The binder in this tutorial covers a surface of loops and short strands toward the C-terminal end of a Bacteroides transferase, where aromatic and aliphatic side chains lie among charged ones. The binder is a nanobody, and the target sequence may be just one domain of the enzyme.

Target: MGIPIIGDNCDIHPSAVIHLCHDAYVGNNTTVGNALFEGVTEVGPYSKLDNHVHFAHNCKCGENCFITACSLLMGSTTLDNNVWLAPNAVTLNGVHVHDDGFVGAISFANKEVFEGEVVAGIPARVLRKIT

Starting nanobody: QVQLQESGGGLVQPGGSLRLSCAASGLTASRYYMSWYRQAPGKERELVATTYNPYGGRQYADSVKGRFTISRDNAKNTVSLQMNSLKPEDTAVYYCNLLTLEYYGYEDYWGQGTQVTVSS

Co-folded model of the target and the binder:
């Protein structure tokens, strides 16, 4: 298991309530917000936050997520495993993106994204899904 | 340049079977959906079946569950639709679709379509 790799100029709160799991990557100028109230902010194993990501308070992602440049995850967003957020994707606070979910570039996910769904648009709508 | 080539359509009697095939050339994405859609005259195009690479999840329209099976051959980038117990209501042009997931978003590709006619 590898130590997380953190890029330059990141704003990562030093509190014990932020968990960067093994082999996580955090790109340059990315913010990982400290959890508010109760809970943790967590970046799961092998997940990659690209540059200029805002991973807000109490957000969590599972394994092998790819959160690409300039994505904004509003507070308490939950991503499961193998989730892909394309550049400038936005998730509304509290949104749950299930395994293998994909949020398109410059898209606003304001509702739950179910397993294997591809959503896009402002607000996002489902383009594809799998059971 | 991605191109899709469909084959296997035709005329068949009710209760019969057909197998559609779609081969993708020029495909370089590692995550993508290959799907079959259909469009009957005067109706909107509808999803029939889809499969996801790499994890193999599958989805079917309610009207075809139990009768149609989507399958793929990853070595040849080919998807097939086995259509059993065909009904006149299945008559439509069937289109192959490829949706690739890229770093910068997604790309959507369509075949030219193949006619399936179910008639006595």
């Amino acid at each position: 298991m590898g130590i997380p790799i953190i890029g330059d100029n990141c704003d990562i709160h030093p509190s014990a309530v932020i968990h960067l799991c093994h082999d996580a990557y955090v790109g340059n100028n990315t913010t990982v917000g400290n959890a508010l109230f109760e809970g943790v902010t967590e970046v799961g194993p092998y997940s990659k936050l690209d540059n200029h990501v805002h991973f807000a308070h109490n957000c969590k992602c599972g394994e092998n997520c790819f959160i690409t440049a300039c994505s904004l995850l509003m507070g308490s967003t939950t991503l499961d495993n193998n989730v892909w957020l394309a550049p400038n994707a936005v998730t509304l606070n509290g949104v749950h993106v299930h395994d293998d979910g994909f949020v398109g570039a410059i898209s606003f996910a304001n509702k739950e994204v179910f397993e294997g769904e591809v959503v896009a648009g402002i607000p996002a709508r489902v383009l594809r899904k799998i059971t | 340049q991605v191109q899709l080539q469909e084959s296997g359509g035709g005329l068949v009697q009710p209760g019969g079977s057909l197998r559609l095939s779609c081969a993708a050339s020029g495909l370089t994405a590692s995550r993508y959906y290959m799907s079959w859609y259909r469009q009957a005259p005067g109706k909107e195009r509808e999803l029939v079946a889809t499969t996801y690479n790499p994890y193999g999840g599958r989805q079917y329209a309610d009207s075809v569950k139990g009768r149609f099976t989507i399958s793929r051959d990853n070595a040849k980038n080919t998807v097939s639709l086995q259509m059993n117990s065909l009904k006149p209501e299945d008559t439509a042009v069937y289109y192959c679709n490829l949706l690739t997931l890229e770093y910068y978003g997604y790309e959507d590709y369509w075949g030219q379509g193949t006619q399936v006619t179910v008639s006595s």

Every structure and binding outcome here is computed, and none is measured. Numbering runs sequentially along each chain, not by an antibody scheme. Mutations are always in the nanobody, and each variant is built on and compared with the incumbent, the best design so far.

What happens with Y33L/E102G, in CDR1 and CDR3?

Result: The variant is predicted to bind more weakly. Tyr33 hydrogen-bonds to the backbone of target Gly116 and packs against Val118, Arg128 and Ile130, while Glu102 only grazes the target. Leucine cannot make that bond, but either mutation could explain why the variant has no reliable pose.

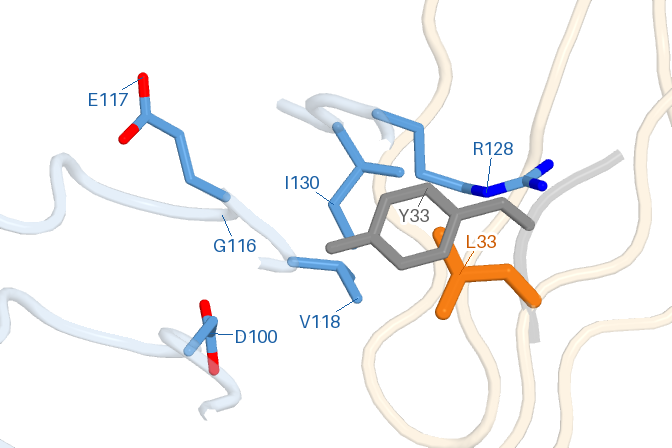
Y33L near target Gly116, Val118, Arg128 and Ile130, with the old side chain gray, the new one orange and target residues blue. In every panel, a dashed line is a polar contact in that particular model; the description keeps to bonds found in a majority of the models.

How does N97R/Y106I fare in CDR3?

Result: It is inferior by the score. Asn97 hydrogen-bonds to target Arg128, and Tyr106 rests on target Ala120 and Leu127. The new placement is uncertain; a positive charge facing Arg128 and the loss of an aromatic ring are both plausible costs.

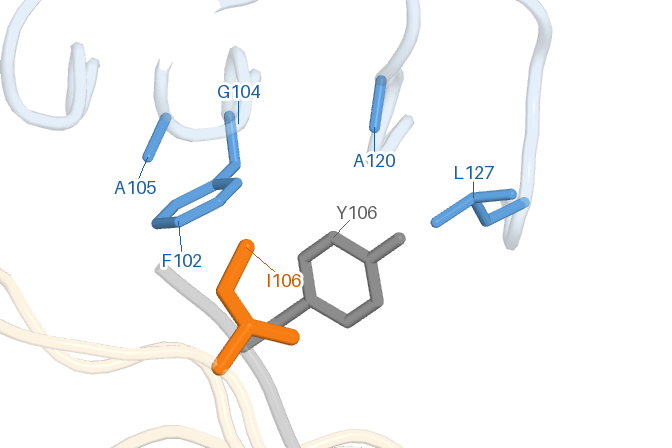
Y106I, laid onto the earlier pose, near target Ala120 and Leu127.

What does Y103S do in CDR3?

Result: The predicted effect is negative. Tyr103 packs against target Pro87, a natural partner for an aromatic ring. Serine is probably too small to cover it, and the variant finds no convincing pose.

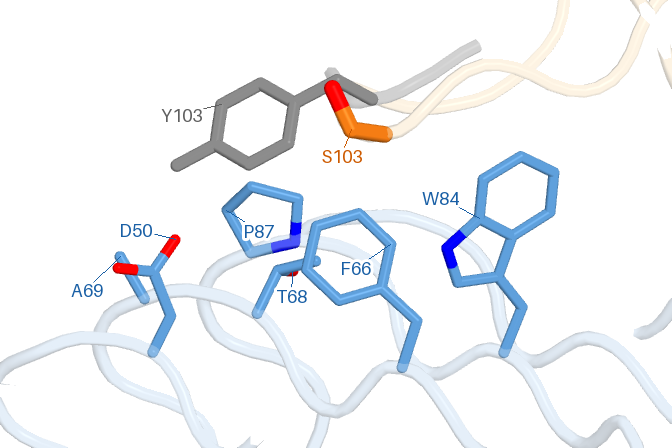
Y103S near target Phe66, Thr68 and Pro87.

And D108Y, toward the end of CDR3?

Result: This mutation is expected to reduce affinity. Asp108 forms a salt bridge with target Arg128, which neutral tyrosine cannot reproduce. That loss may be why the complex can no longer be modelled with confidence.

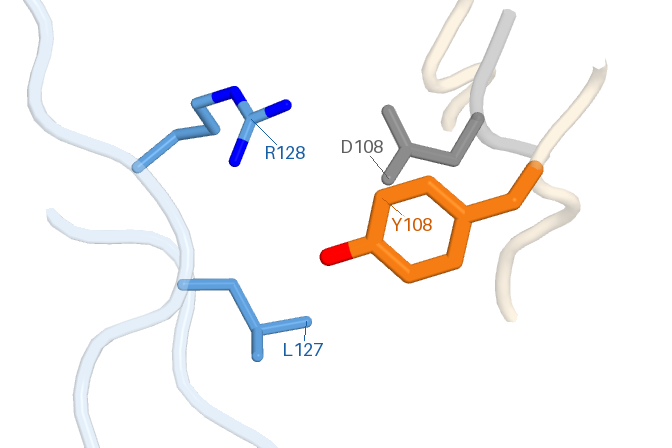
D108Y beside target Leu127 and Arg128.

What about the CDR3 pair L99I/D108Y?

Result: The pair is inferior by the score, with an unresolved pose. Leu99 packs against target Val118 and Arg128, and isoleucine branches differently. Since D108Y is unfavorable alone, the part played by Ile99 is unclear.

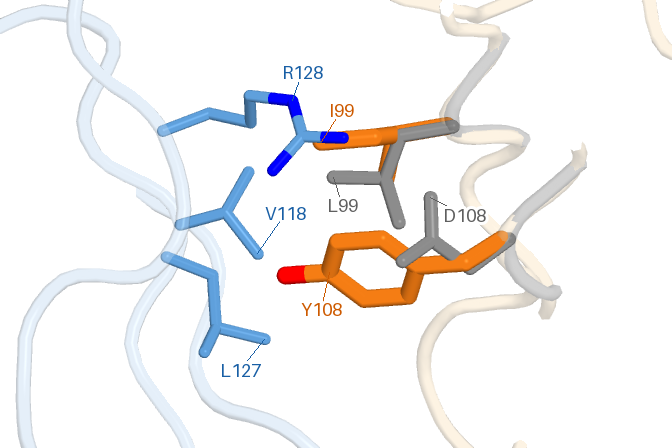
L99I/D108Y, laid onto the earlier pose, near target Val118, Leu127 and Arg128.

How does R31L/P54R, in CDR1 and CDR2, compare?

Result: It is predicted to bind more tightly and becomes the incumbent. Leu31 lies on target Trp84, as Arg31 did. Pro54 had no steady contact, whereas Arg54 just reaches target Asp100. Opposite charges may help, though this variant cannot separate the two mutations.

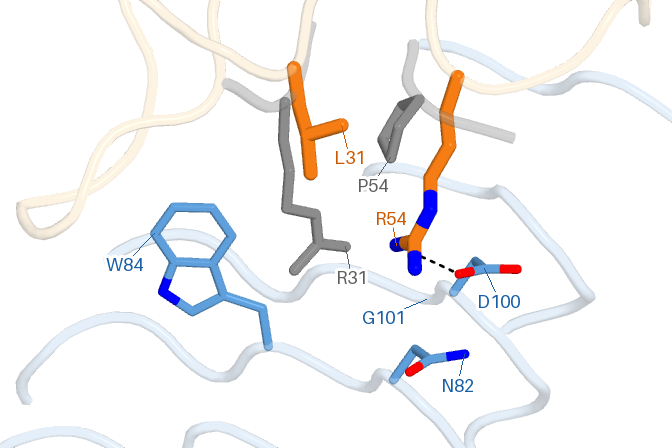
R31L/P54R near target Asn82, Trp84 and Asp100.

What comes of Q59Y in CDR2?

Result: The predicted effect is strongly positive, and Tyr59 is carried forward. In the previous incumbent, Gln59 packs only against target Lys129; tyrosine covers Ile130 as well, probably because its broad ring suits their hydrocarbon surfaces. Elsewhere, nanobody Tyr106 gains contact with target Phe102, while Leu101 leaves target Val118.

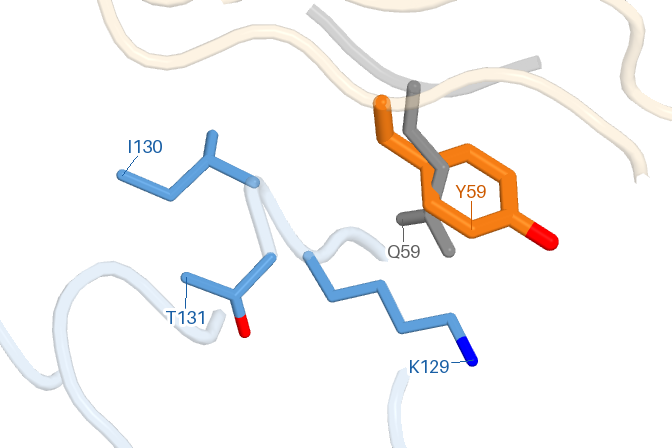
Q59Y beside target Lys129, Ile130 and Thr131.

What is the effect of G105V in CDR3?

Result: It is expected to reduce affinity sharply. Gly105 skims target Ala86, Phe102 and Ala105, and with valine no dependable pose emerges. A branched side chain may crowd this spot or restrict a backbone shape that glycine allows.

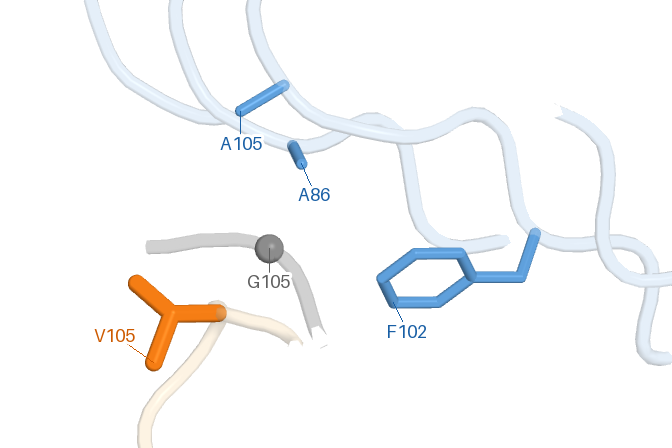
G105V near target Ala86, Phe102 and Ala105.

Where does R58V/E102V, in CDR2 and CDR3, stand?

Result: It is inferior by the score. Arg58 brushes target Ile130, while Val58 has no steady partner. Glu102 grazes target Trp84 and Phe102, and Val102 only the latter. Such faint contacts do little to explain the outcome.

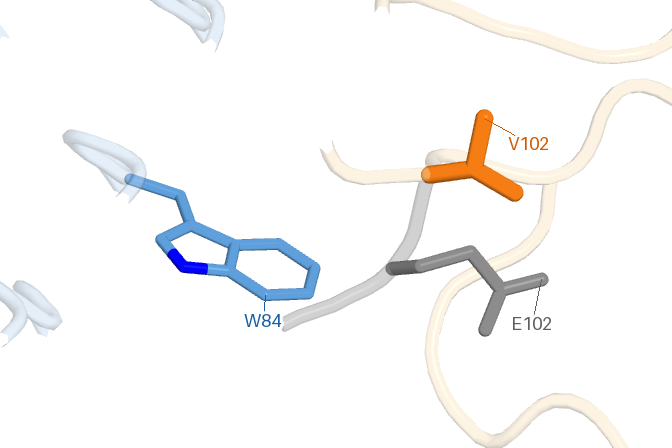
E102V near target Trp84.

How does L99V fare in CDR3?

Result: The variant is predicted to bind much more weakly and lacks a trustworthy pose. Leu99 packs against target Arg128, and valine, one carbon shorter, may not reach it. Being hydrophobic is apparently not enough here.

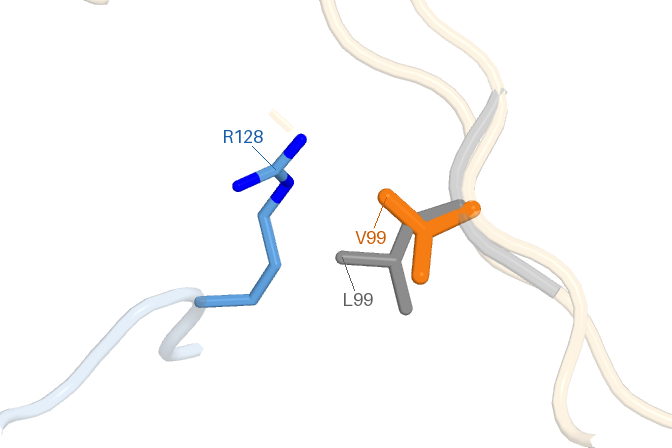
L99V, laid onto the earlier pose, beside target Arg128.

What follows from Y59Q/D108S, in CDR2 and CDR3?

Result: The predicted effect is strongly negative, and the placement becomes uncertain. The variant gives up both the ring on target Lys129 and Ile130 and the salt bridge to target Arg128. Earlier variants suggest that each loss matters.

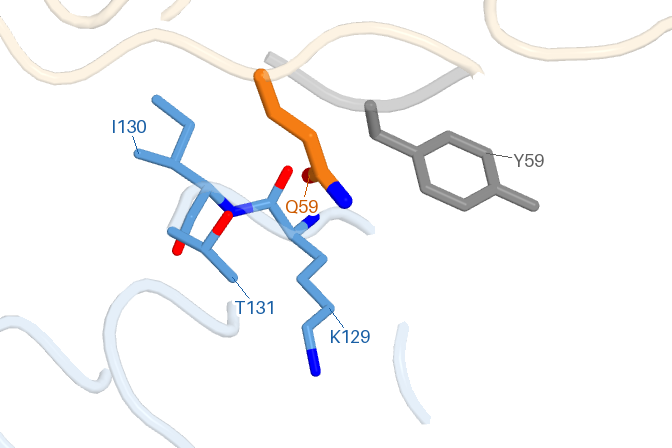
Y59Q beside target Lys129, Ile130 and Thr131.

And L99E, in CDR3?

Result: It is far inferior by the score. Glutamate might seem a good partner for target Arg128, yet no reliable pose replaces the packing of Leu99. Together with valine, this suggests that the position needs leucine's particular nonpolar shape.

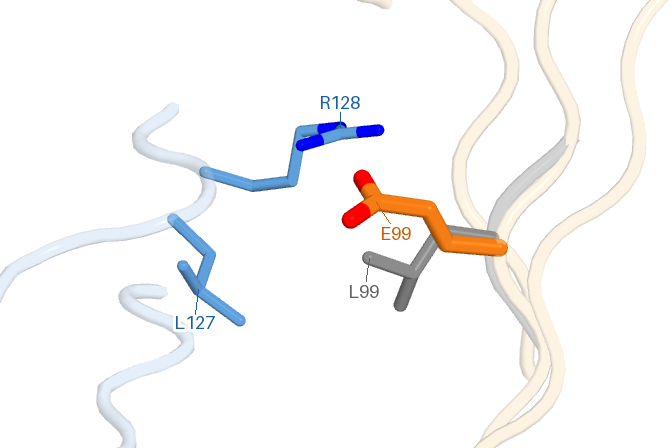
L99E, laid onto the earlier pose, near target Leu127 and Arg128.

What does R54Q do in CDR2?

Result: A large reduction in affinity is expected. In the current incumbent, Arg54 makes a full salt bridge with target Asp100. Glutamine is shorter and uncharged, and the doubtful pose that results suggests this ion pair helps anchor the loop.

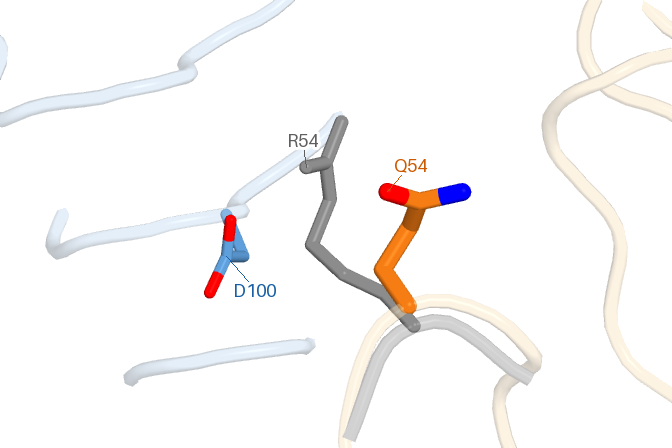
R54Q beside target Asp100.

How does Y59H/G105Q, in CDR2 and CDR3, compare?

Result: It is predicted to bind far more weakly, with no settled placement. Histidine offers target Lys129 and Ile130 a smaller, more polar ring, and glutamine adds bulk where glycine approached target Ala86, Phe102 and Ala105. Either could be responsible.

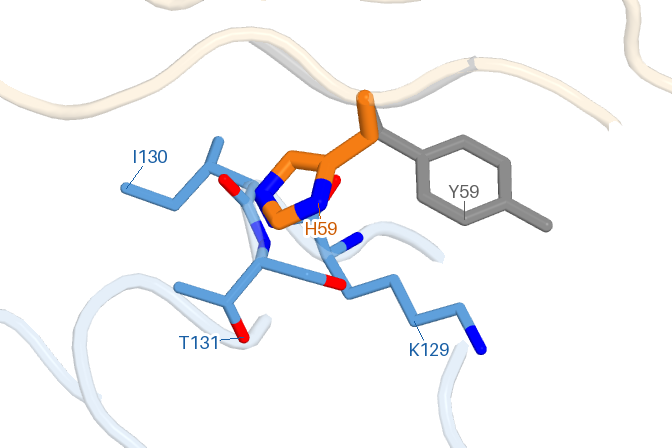
Y59H, laid onto the earlier pose, near target Lys129, Ile130 and Thr131.

What happens with E102D in CDR3?

Result: The predicted effect is negative. Aspartate keeps the charge and the same light touch on target Trp84 and Phe102. Neighboring nanobody Leu101, however, trades target Trp84 for Val118, so the cost may come indirectly from a shift in the loop.

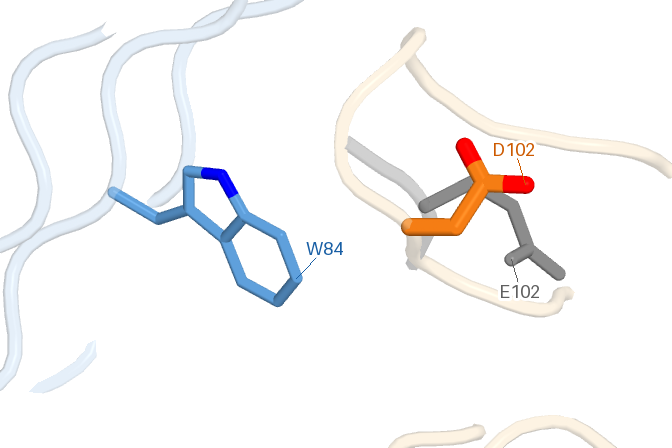
E102D near target Trp84.

What about L31R in CDR1?

Result: It is far superior by the score and becomes the incumbent. Like leucine, the restored arginine packs on target Trp84, but it also lies against Asn82 and hydrogen-bonds to its backbone. Nanobody Tyr52 gains a hydrogen bond to target Asp100 too. In hindsight, the benefit of R31L/P54R probably came from Arg54.

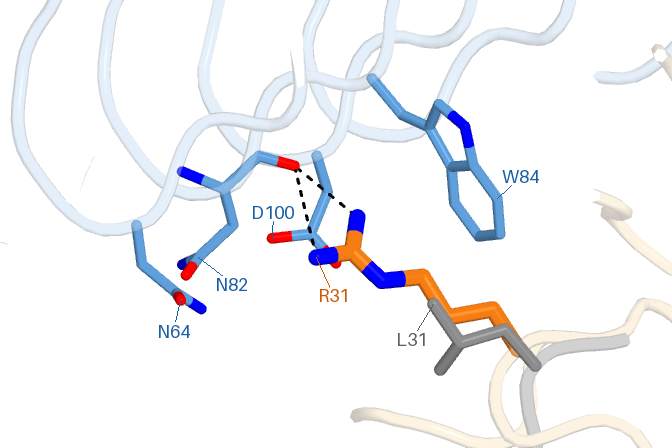
L31R near target Asn82, Trp84 and Asp100.

What comes of Y59F/L101N, in CDR2 and CDR3?

Result: The pair is expected to reduce affinity greatly, and its pose is unreliable. Phenylalanine retains a ring for target Lys129 and Ile130 but lacks the hydroxyl. Asparagine puts a polar amide where Leu101 packs against target Trp84, Phe102 and Val118. That seems the likelier cost, though neither mutation is tested alone.

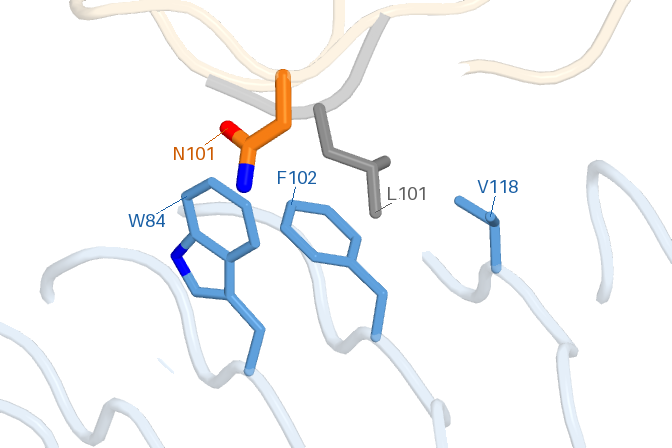
L101N, laid onto the earlier pose, near target Trp84, Phe102 and Val118.

The best design overall is the starting nanobody with P54R/Q59Y. It is predicted to bind much more tightly than the start, and its interface is modelled with confidence.

Final nanobody: QVQLQESGGGLVQPGGSLRLSCAASGLTASRYYMSWYRQAPGKERELVATTYNRYGGRYYADSVKGRFTISRDNAKNTVSLQMNSLKPEDTAVYYCNLLTLEYYGYEDYWGQGTQVTVSS

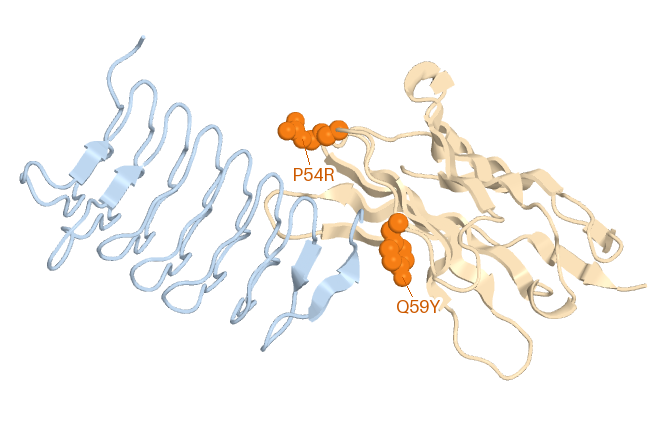
The whole final complex, with the target pale blue, the nanobody pale orange and the side chains that differ from the start as orange spheres.

The predictions favor a binder that surrounds target Arg128 with an acid at nanobody position 108, leucine at 99, and hydrogen bonds from Asn97 and framework Tyr37. They also favor arginine at 54 to pair with target Asp100, tyrosine at 59 to cover target Lys129 and Ile130, and arginine at 31 to reach target Asn82 while packing on Trp84.

The target's nonpolar surface appears to want large side chains: nanobody Tyr103 on target Phe66, Thr68 and Pro87, and nanobody Leu101, Tyr33 and Tyr106 across the stretch from target Trp84 and Phe102 to Val118, Leu127 and Ile130. The evidence for those last three nanobody residues comes only from paired mutations. The predictions argue against neutralizing either salt bridge, shrinking or charging position 99, shrinking the aromatic at 103, shortening Glu102, or adding bulk at Gly105.